# Shaping a minibinder for an archaeal YhbY protein

An arginine on a surface loop marks this site on the target, a YhbY family RNA-binding protein from Archaea. Our 91-residue minibinder starts out meeting it with acidic side chains.

Target: MVDKTTRKEIITSLGPETPSVIIGRNGLTQAVVDEIASQLKKKGAIKISLHPSIEHRDSFVETLCKSTDAELVDLRGRKAILYRKR

Starting binder: GSSYLSVEELIKKVKKVLEGFDSFKEKEKFFDEIFEDYPGTPRAAIERIKRKLEKYGVHFDPKDKKLRSKLLDFLMEELEELWEEKKKKNN

Predicted starting complex, target first:
């Protein structure tokens, strides 16, 4: 689990940034999972965007986090910040 | 290449391209082609955006980080608005 200080630093750093993965209308495809996992391995934390057709965002992101061994740091609107301990 | 086009001028031109579509399906196809999920990266999206906009006479420097970030944010917002409008008409 990410501690409070690290969580705050991640949100401050990535909040204003453009997402580094843009999830399209096909949602959680293997290609998307692989790209997110790869970036998390390199960066530790990333920002992603969700296609507006994805209606149940909490459930979608929960599944995504399980698939990428990641933790949800922040979900606002259609932007999510994920973290994985290196 | 060198570009003197401001972010504001580029967005105005892109808005005109989007206004030129006759149907939700044409707009949806435009967005699907630039935001394909393989690969689902900003670099790939910008390359597709550049090619699509060239067909409408709109050009930008894909190496200008500020301009491409603003363009991506704008297009993601426009896609969101398109889907919200679709929901209202289907009710």
């Amino acid at each position: 689990m990410v501690d409070k200080t690290t969580r705050k630093e991640i949100i401050t750093s990535l909040g204003p940034e453009t997402p580094s993965v843009i999830i399209g209308r096909n949602g959680l495809t293997q290609a998307v999972v692989d790209e997110i996992a790869s970036q998390l391995k390199k960066k530790g934390a990333i920002k992603i965007s969700l296609h507006p057709s994805i209606e149940h965002r909490d459930s979608f992101v929960e599944t995504l986090c399980k698939s990428t061994d990641a933790e949800l740091v922040d979900l606002r609107g259609r932007k999510a910040i994920l973290y994985r301990k290196r | 290449g060198s570009s003197y086009l401001s972010v504001e001028e580029l967005i105005k031109k892109v808005k005109k391209v989007l206004e030129g579509f006759d149907s939700f399906k044409e707009k949806e196809k435009f967005f699907d082609e630039i935001f394909e999920d393989y690969p689902g990266t900003p670099r790939a999206a910008i390359e597709r955006i550049k090619r699509k906009l060239e067909k409408y006479g709109v050009h930008f420097d894909p190496k200008d980080k500020k301009l491409r970030s603003k363009l991506l944010d704008f297009l993601m917002e426009e896609l969101e608005e398109l889907w919200e409008e679709k929901k209202k008409k289907n009710n």

That arginine is target R25, paired with binder E28 and D32 on helix 2. The binder's following loop runs past target I22, while helix 4 reaches target P19 and P52. All structures and outcomes here are computed predictions, and experiments might show something different.

Each step alters the running best, and its substitutions carry forward only where stated. Residues are the binder's unless marked as the target's.

Step 1. S6P/D37G/Y38G changes S6, which has no steady target contact, and the interface loop, where D37 grazes the region around target N26 and Y38 rests on target A31. With these in place, predicted binding rises sharply. The glycines contribute little contact themselves, but E36 now lies against target G24 and R25, suggesting that a more flexible loop fits better. This becomes the running best.

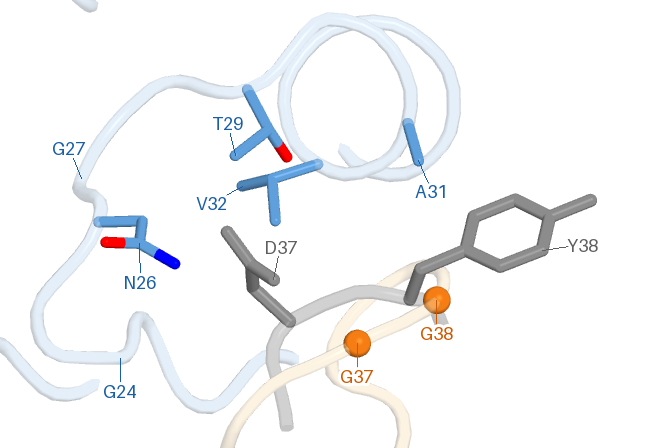
D37G/Y38G near target G24, N26, A31 and V32, with old side chains gray, new ones orange and target residues blue. The close-ups each come from a single predicted structure, whose polar contacts are dashed; a bond that most other predictions lack is treated as absent in the text.

Step 2. G40S/S69A replaces a loop glycine that hydrogen-bonds to target I22's backbone and a helix 4 serine that brushes target T18. The variant is predicted to bind less avidly than the running best. S40 keeps the bond, while nearby contacts pass from E36 to G37 and G38. These changes don't clearly explain the loss.

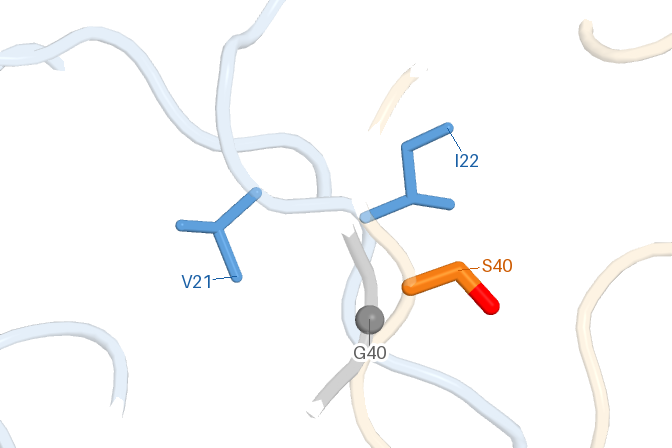
G40S beside target V21 and I22.

Step 3. L72N/L79Q puts polar amides in place of helix 4 leucines resting on target T18 and P52, respectively. Our model estimates that this greatly diminishes binding. Both contacts persist and Q79 hydrogen-bonds to target R78, but the binder shifts and E36 loses its bonds to target N26. One or both leucines may help seat the helix.

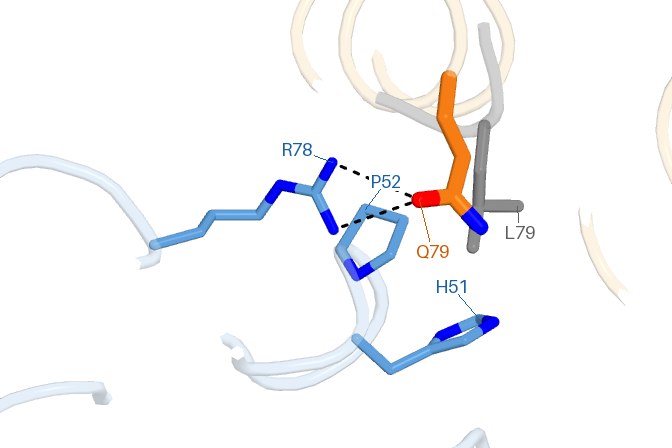
L79Q with target H51, P52 and R78.

Step 4. D32S/F35M/E36R alters D32's salt bridge to target R25, F35's contact with target I22, and E36's hold on target R25 and N26. With these in place, predicted binding falls steeply, and no reliable complex emerges. Removing acids and adding an arginine beside the target's own plausibly causes repulsion.

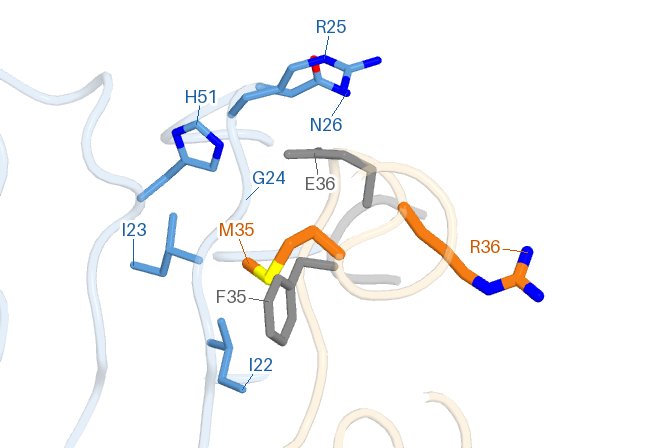
F35M/E36R near target I22, G24, R25 and N26.

Step 5. P39V/G40S/L79Q changes the loop proline touching target E35, the glycine bonded to target I22 and the leucine against target P52. The variant is expected to bind more avidly than the running best, and replaces it. V39 spreads over target A31, V32 and E35, Q79 hydrogen-bonds to target H51, and G37 pairs with the backbone of target R25 and N26. Valine's fit against the target helix may drive the gain, though it is never tested alone.

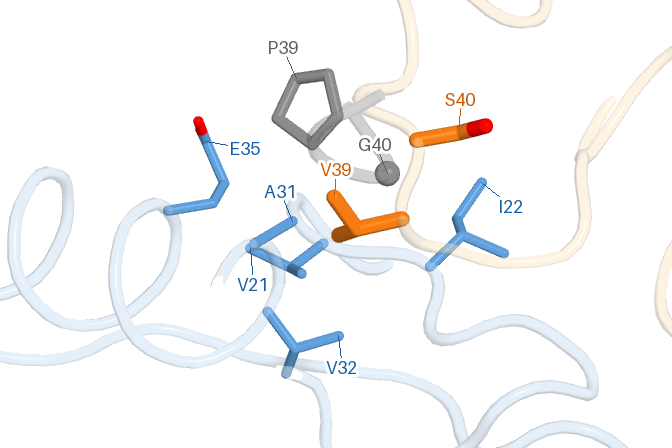
P39V/G40S with target I22, A31, V32 and E35.

Step 6. D32Q/S40W replaces the aspartate paired with target R25 and the serine bonded to target I22's backbone. Our model estimates a large drop in binding. W40 keeps the backbone bond, but neutral Q32 only skims the arginine. Lost charge attraction is a likely cause, and tryptophan's bulk could add to it.

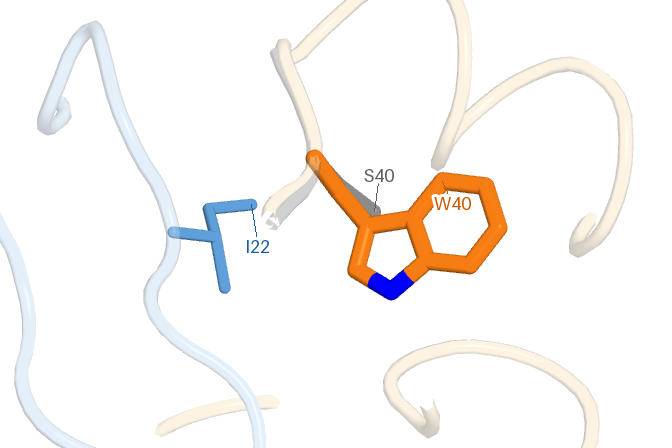
S40W beside target I22.

Step 7. F35I/S40E/L72T changes F35 and S40, both touching target I22, and the leucine on target T18. With these in place, predicted binding falls sharply. The model cannot place the binder with confidence, so reduced hydrophobic packing, or a new acid near target E35, can only be guesses at the cause.

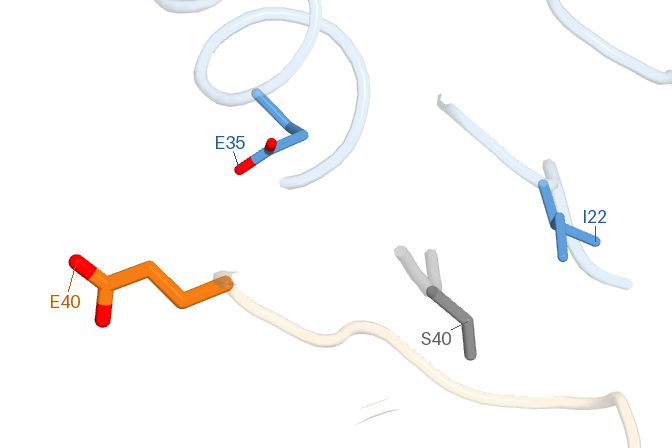
S40E near target I22 and E35, with the variant laid onto the earlier design's pose.

Step 8. V39I/E84N enlarges the valine lying on target A31, V32 and E35 and neutralizes a helix 4 glutamate at the fringe of target R78. The variant is predicted to bind less avidly than the running best. I39 keeps valine's partners and adds target V21, while N84 has no steady contact. Isoleucine may crowd the spot, or the lost charge may matter.

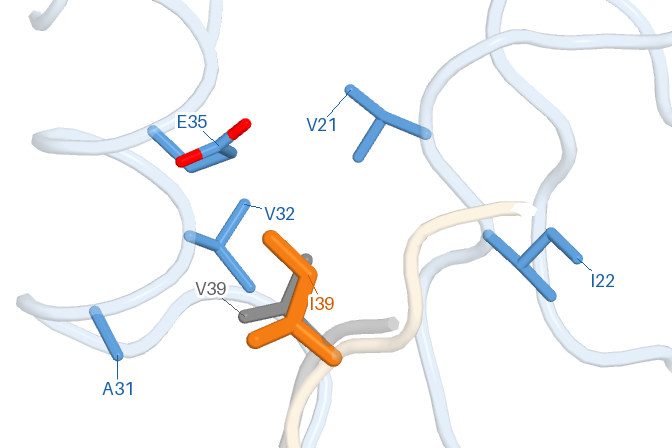
V39I among target V21, A31, V32 and E35.

Step 9. D32E/V39P/P42N alters the acid paired with target R25, the valine on the target helix and the helix 3 proline against target S20. Our model estimates that binding hardly changes, and the running best stays. E32 touches the arginine without a salt bridge and P39 disengages, but N42 hydrogen-bonds to target T18, P19 and S20, and E36 forms a salt bridge with target R25. Gains and losses appear to cancel.

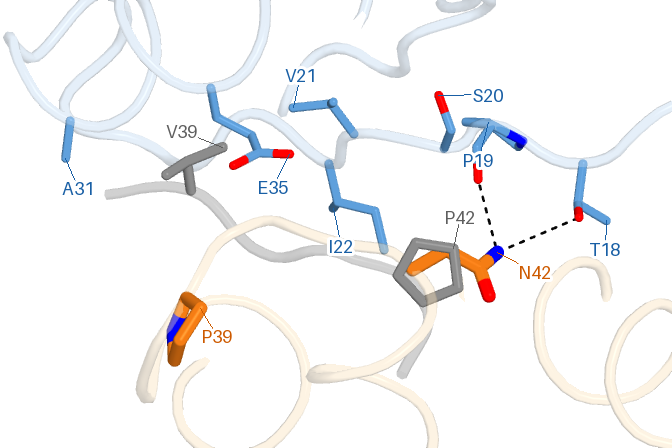
V39P/P42N with target T18, P19, S20, A31 and E35.

Step 10. F35M/G37N/A45Y replaces the ring on target I22, the glycine bonded to target R25 and N26, and a helix 3 alanine just reaching target I22. With these in place, predicted binding falls. M35 and Y45 both press against that isoleucine, but N37 bonds to target T29 instead of glycine's partners, and S69 and D73 lose their bonds to target T18. Extra packing apparently cannot make up the difference.

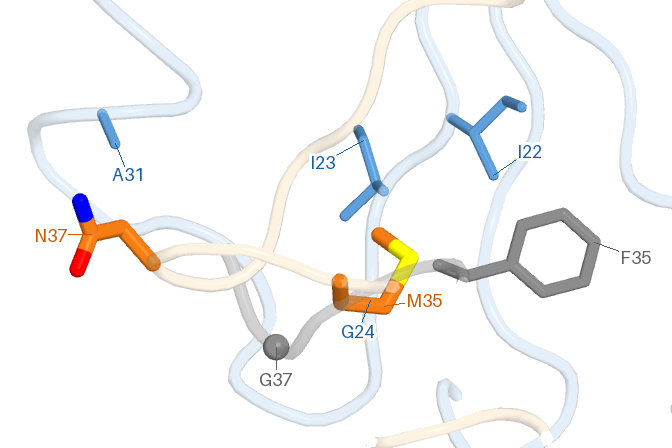
F35M/G37N near target I22, I23, G24 and A31, with the old binder laid onto the new pose.

Step 11. M76E/Q79L changes helix 4, where M76 covers target P19 and I22, and Q79 meets target H51 and P52. The variant is expected to bind less avidly than the running best. E76 gains a hydrogen bond to target S49 and a salt bridge to target K79, but gives up methionine's packing. L79 cannot hydrogen-bond to target H51, and bonds to target T18 also go. Position 76 probably suits a nonpolar side chain.

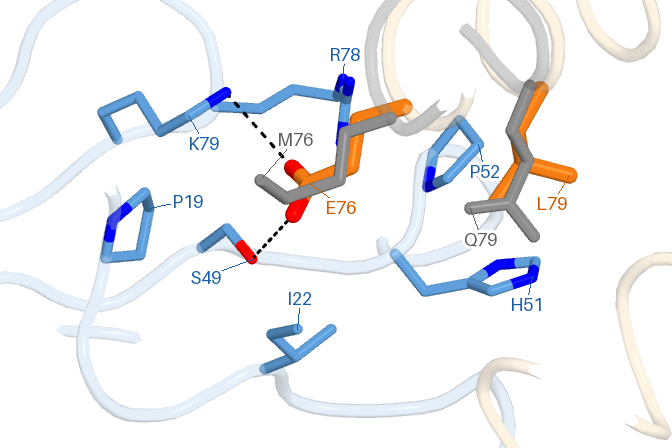
M76E/Q79L with target P19, I22, S49, H51, P52 and K79.

Step 12. G37A/S69A/L72N alters the glycine bonded to target R25 and N26, along with S69 and L72, which both hold target T18. Our model estimates that binding weakens greatly. A37 preserves the backbone pairing, whereas A69 and N72 merely graze the target, pointing to a looser helix 4 as the likelier cause.

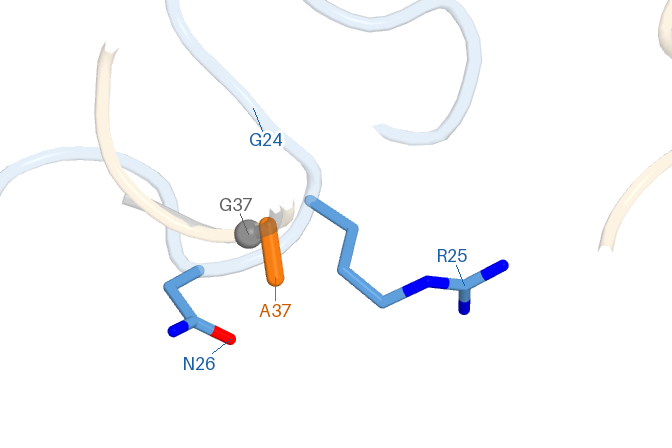
G37A beside target G24, R25 and N26.

Step 13. G37Q/P42S/S69Y replaces the same glycine, the proline on target S20 and the serine bonded to target T18. With these in place, modelled binding drops steeply. Y69 leans on that threonine, but Q37 loses the backbone pairing, S42 has no steady contact, and V39 leaves target A31 and V32. The loop seems to slip out of its seat.

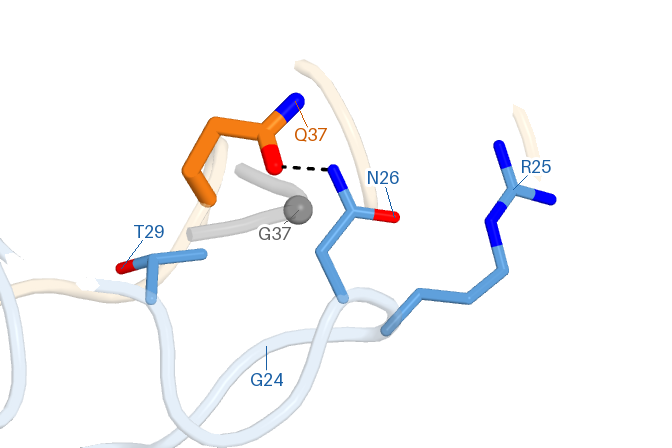
G37Q near target G24, R25, N26 and T29.

Step 14. E36Y/P42H/S69H changes a glutamate now only brushing target G24 and R25, plus the residues on target S20 and T18. The variant is predicted to bind less avidly than the running best. Y36 stays peripheral and H42 hydrogen-bonds to target T18 and S20, but positions 69 and 73 lose their bonds to that threonine, perhaps a poor trade.

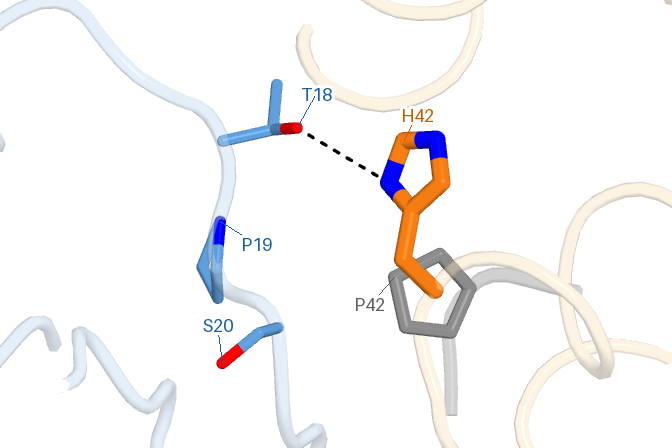
P42H with target T18, P19 and S20.

Step 15. E36P/M76L replaces that lightly engaged glutamate and the methionine on target P19 and I22. Our model estimates that this boosts binding, making it the running best. P36 just skims target G24, L76 stays on target P19, and E80 gains a salt bridge to target K79. Proline may steady the loop while leucine preserves nonpolar packing, though their effects cannot be separated.

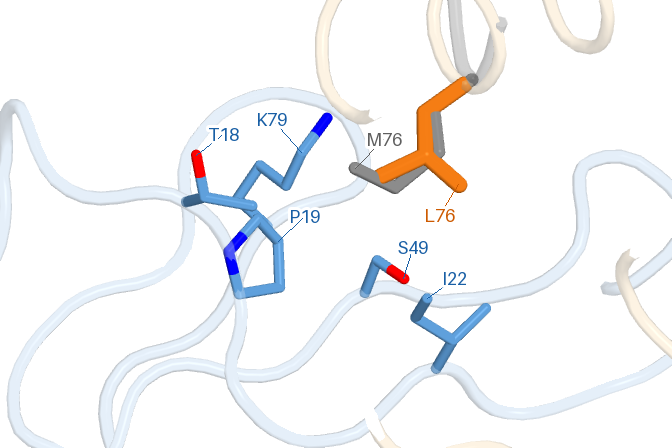
M76L near target P19, I22, S49 and K79.

Step 16. P42G/K89A removes the proline against target S20 and a helix 4 lysine with no steady target contact. With these in place, predicted binding falls. G42 bonds to that serine's backbone, but E28's salt bridge to target R25 and helix 4's hydrogen bonds to target T18 disappear. Glycine may leave helix 3 too flexible.

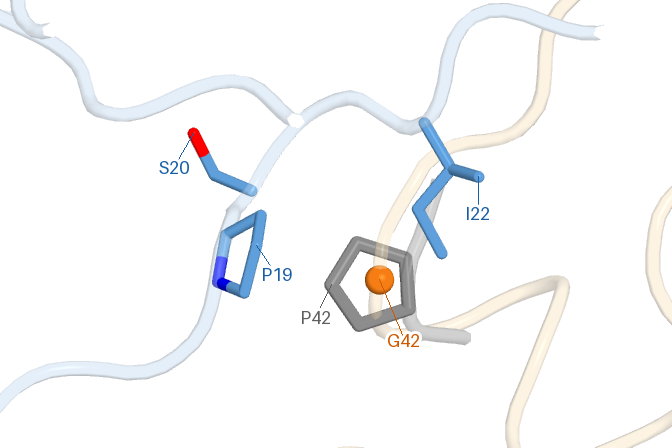
P42G beside target P19, S20 and I22.

The overall best comes from step 15. It carries S6P/E36P/D37G/Y38G/P39V/G40S/M76L/L79Q and is predicted to bind far better than the start, with a confidently modelled interface.

Final binder: GSSYLPVEELIKKVKKVLEGFDSFKEKEKFFDEIFPGGVSTPRAAIERIKRKLEKYGVHFDPKDKKLRSKLLDFLLEEQEELWEEKKKKNN

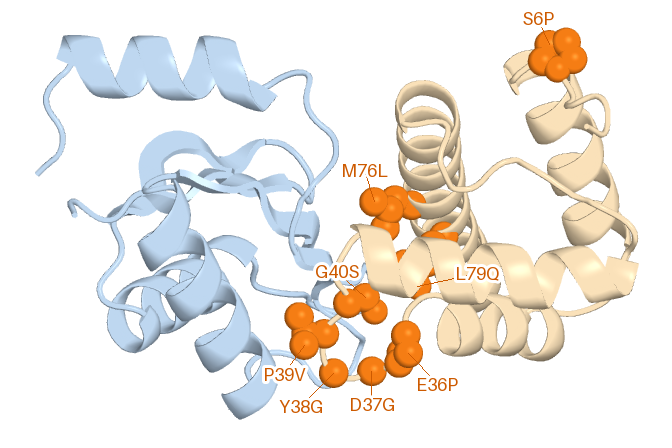
The final complex, with the target pale blue, the binder pale orange and side chains that differ from the start as orange spheres.

So what does this target want? The predictions favor a slim loop that pairs with its backbone: G37 with target R25 and N26, G38 with target G24, and a small residue at 40 with target I22. Around it, they favor F35 on target I22, V39 on the target helix, P42 on target S20, and acids at 28 and 32 facing target R25. Along helix 4, they favor S69, L72 and D73 around target T18, a nonpolar residue at 76, Q79 and W83 against target H51 and P52, and acidic E80 near target R78 and K79.

The predictions disfavor stripping negative charge from around target R25, enlarging position 37, placing bulk or charge at 40, replacing F35 or S69, and making 72 or 76 polar. Since the substitutions always come in groups, these are recurring or suggestive patterns rather than isolated effects. New contacts often accompany weaker predicted binding, so check what a substitution displaces as well as what it adds.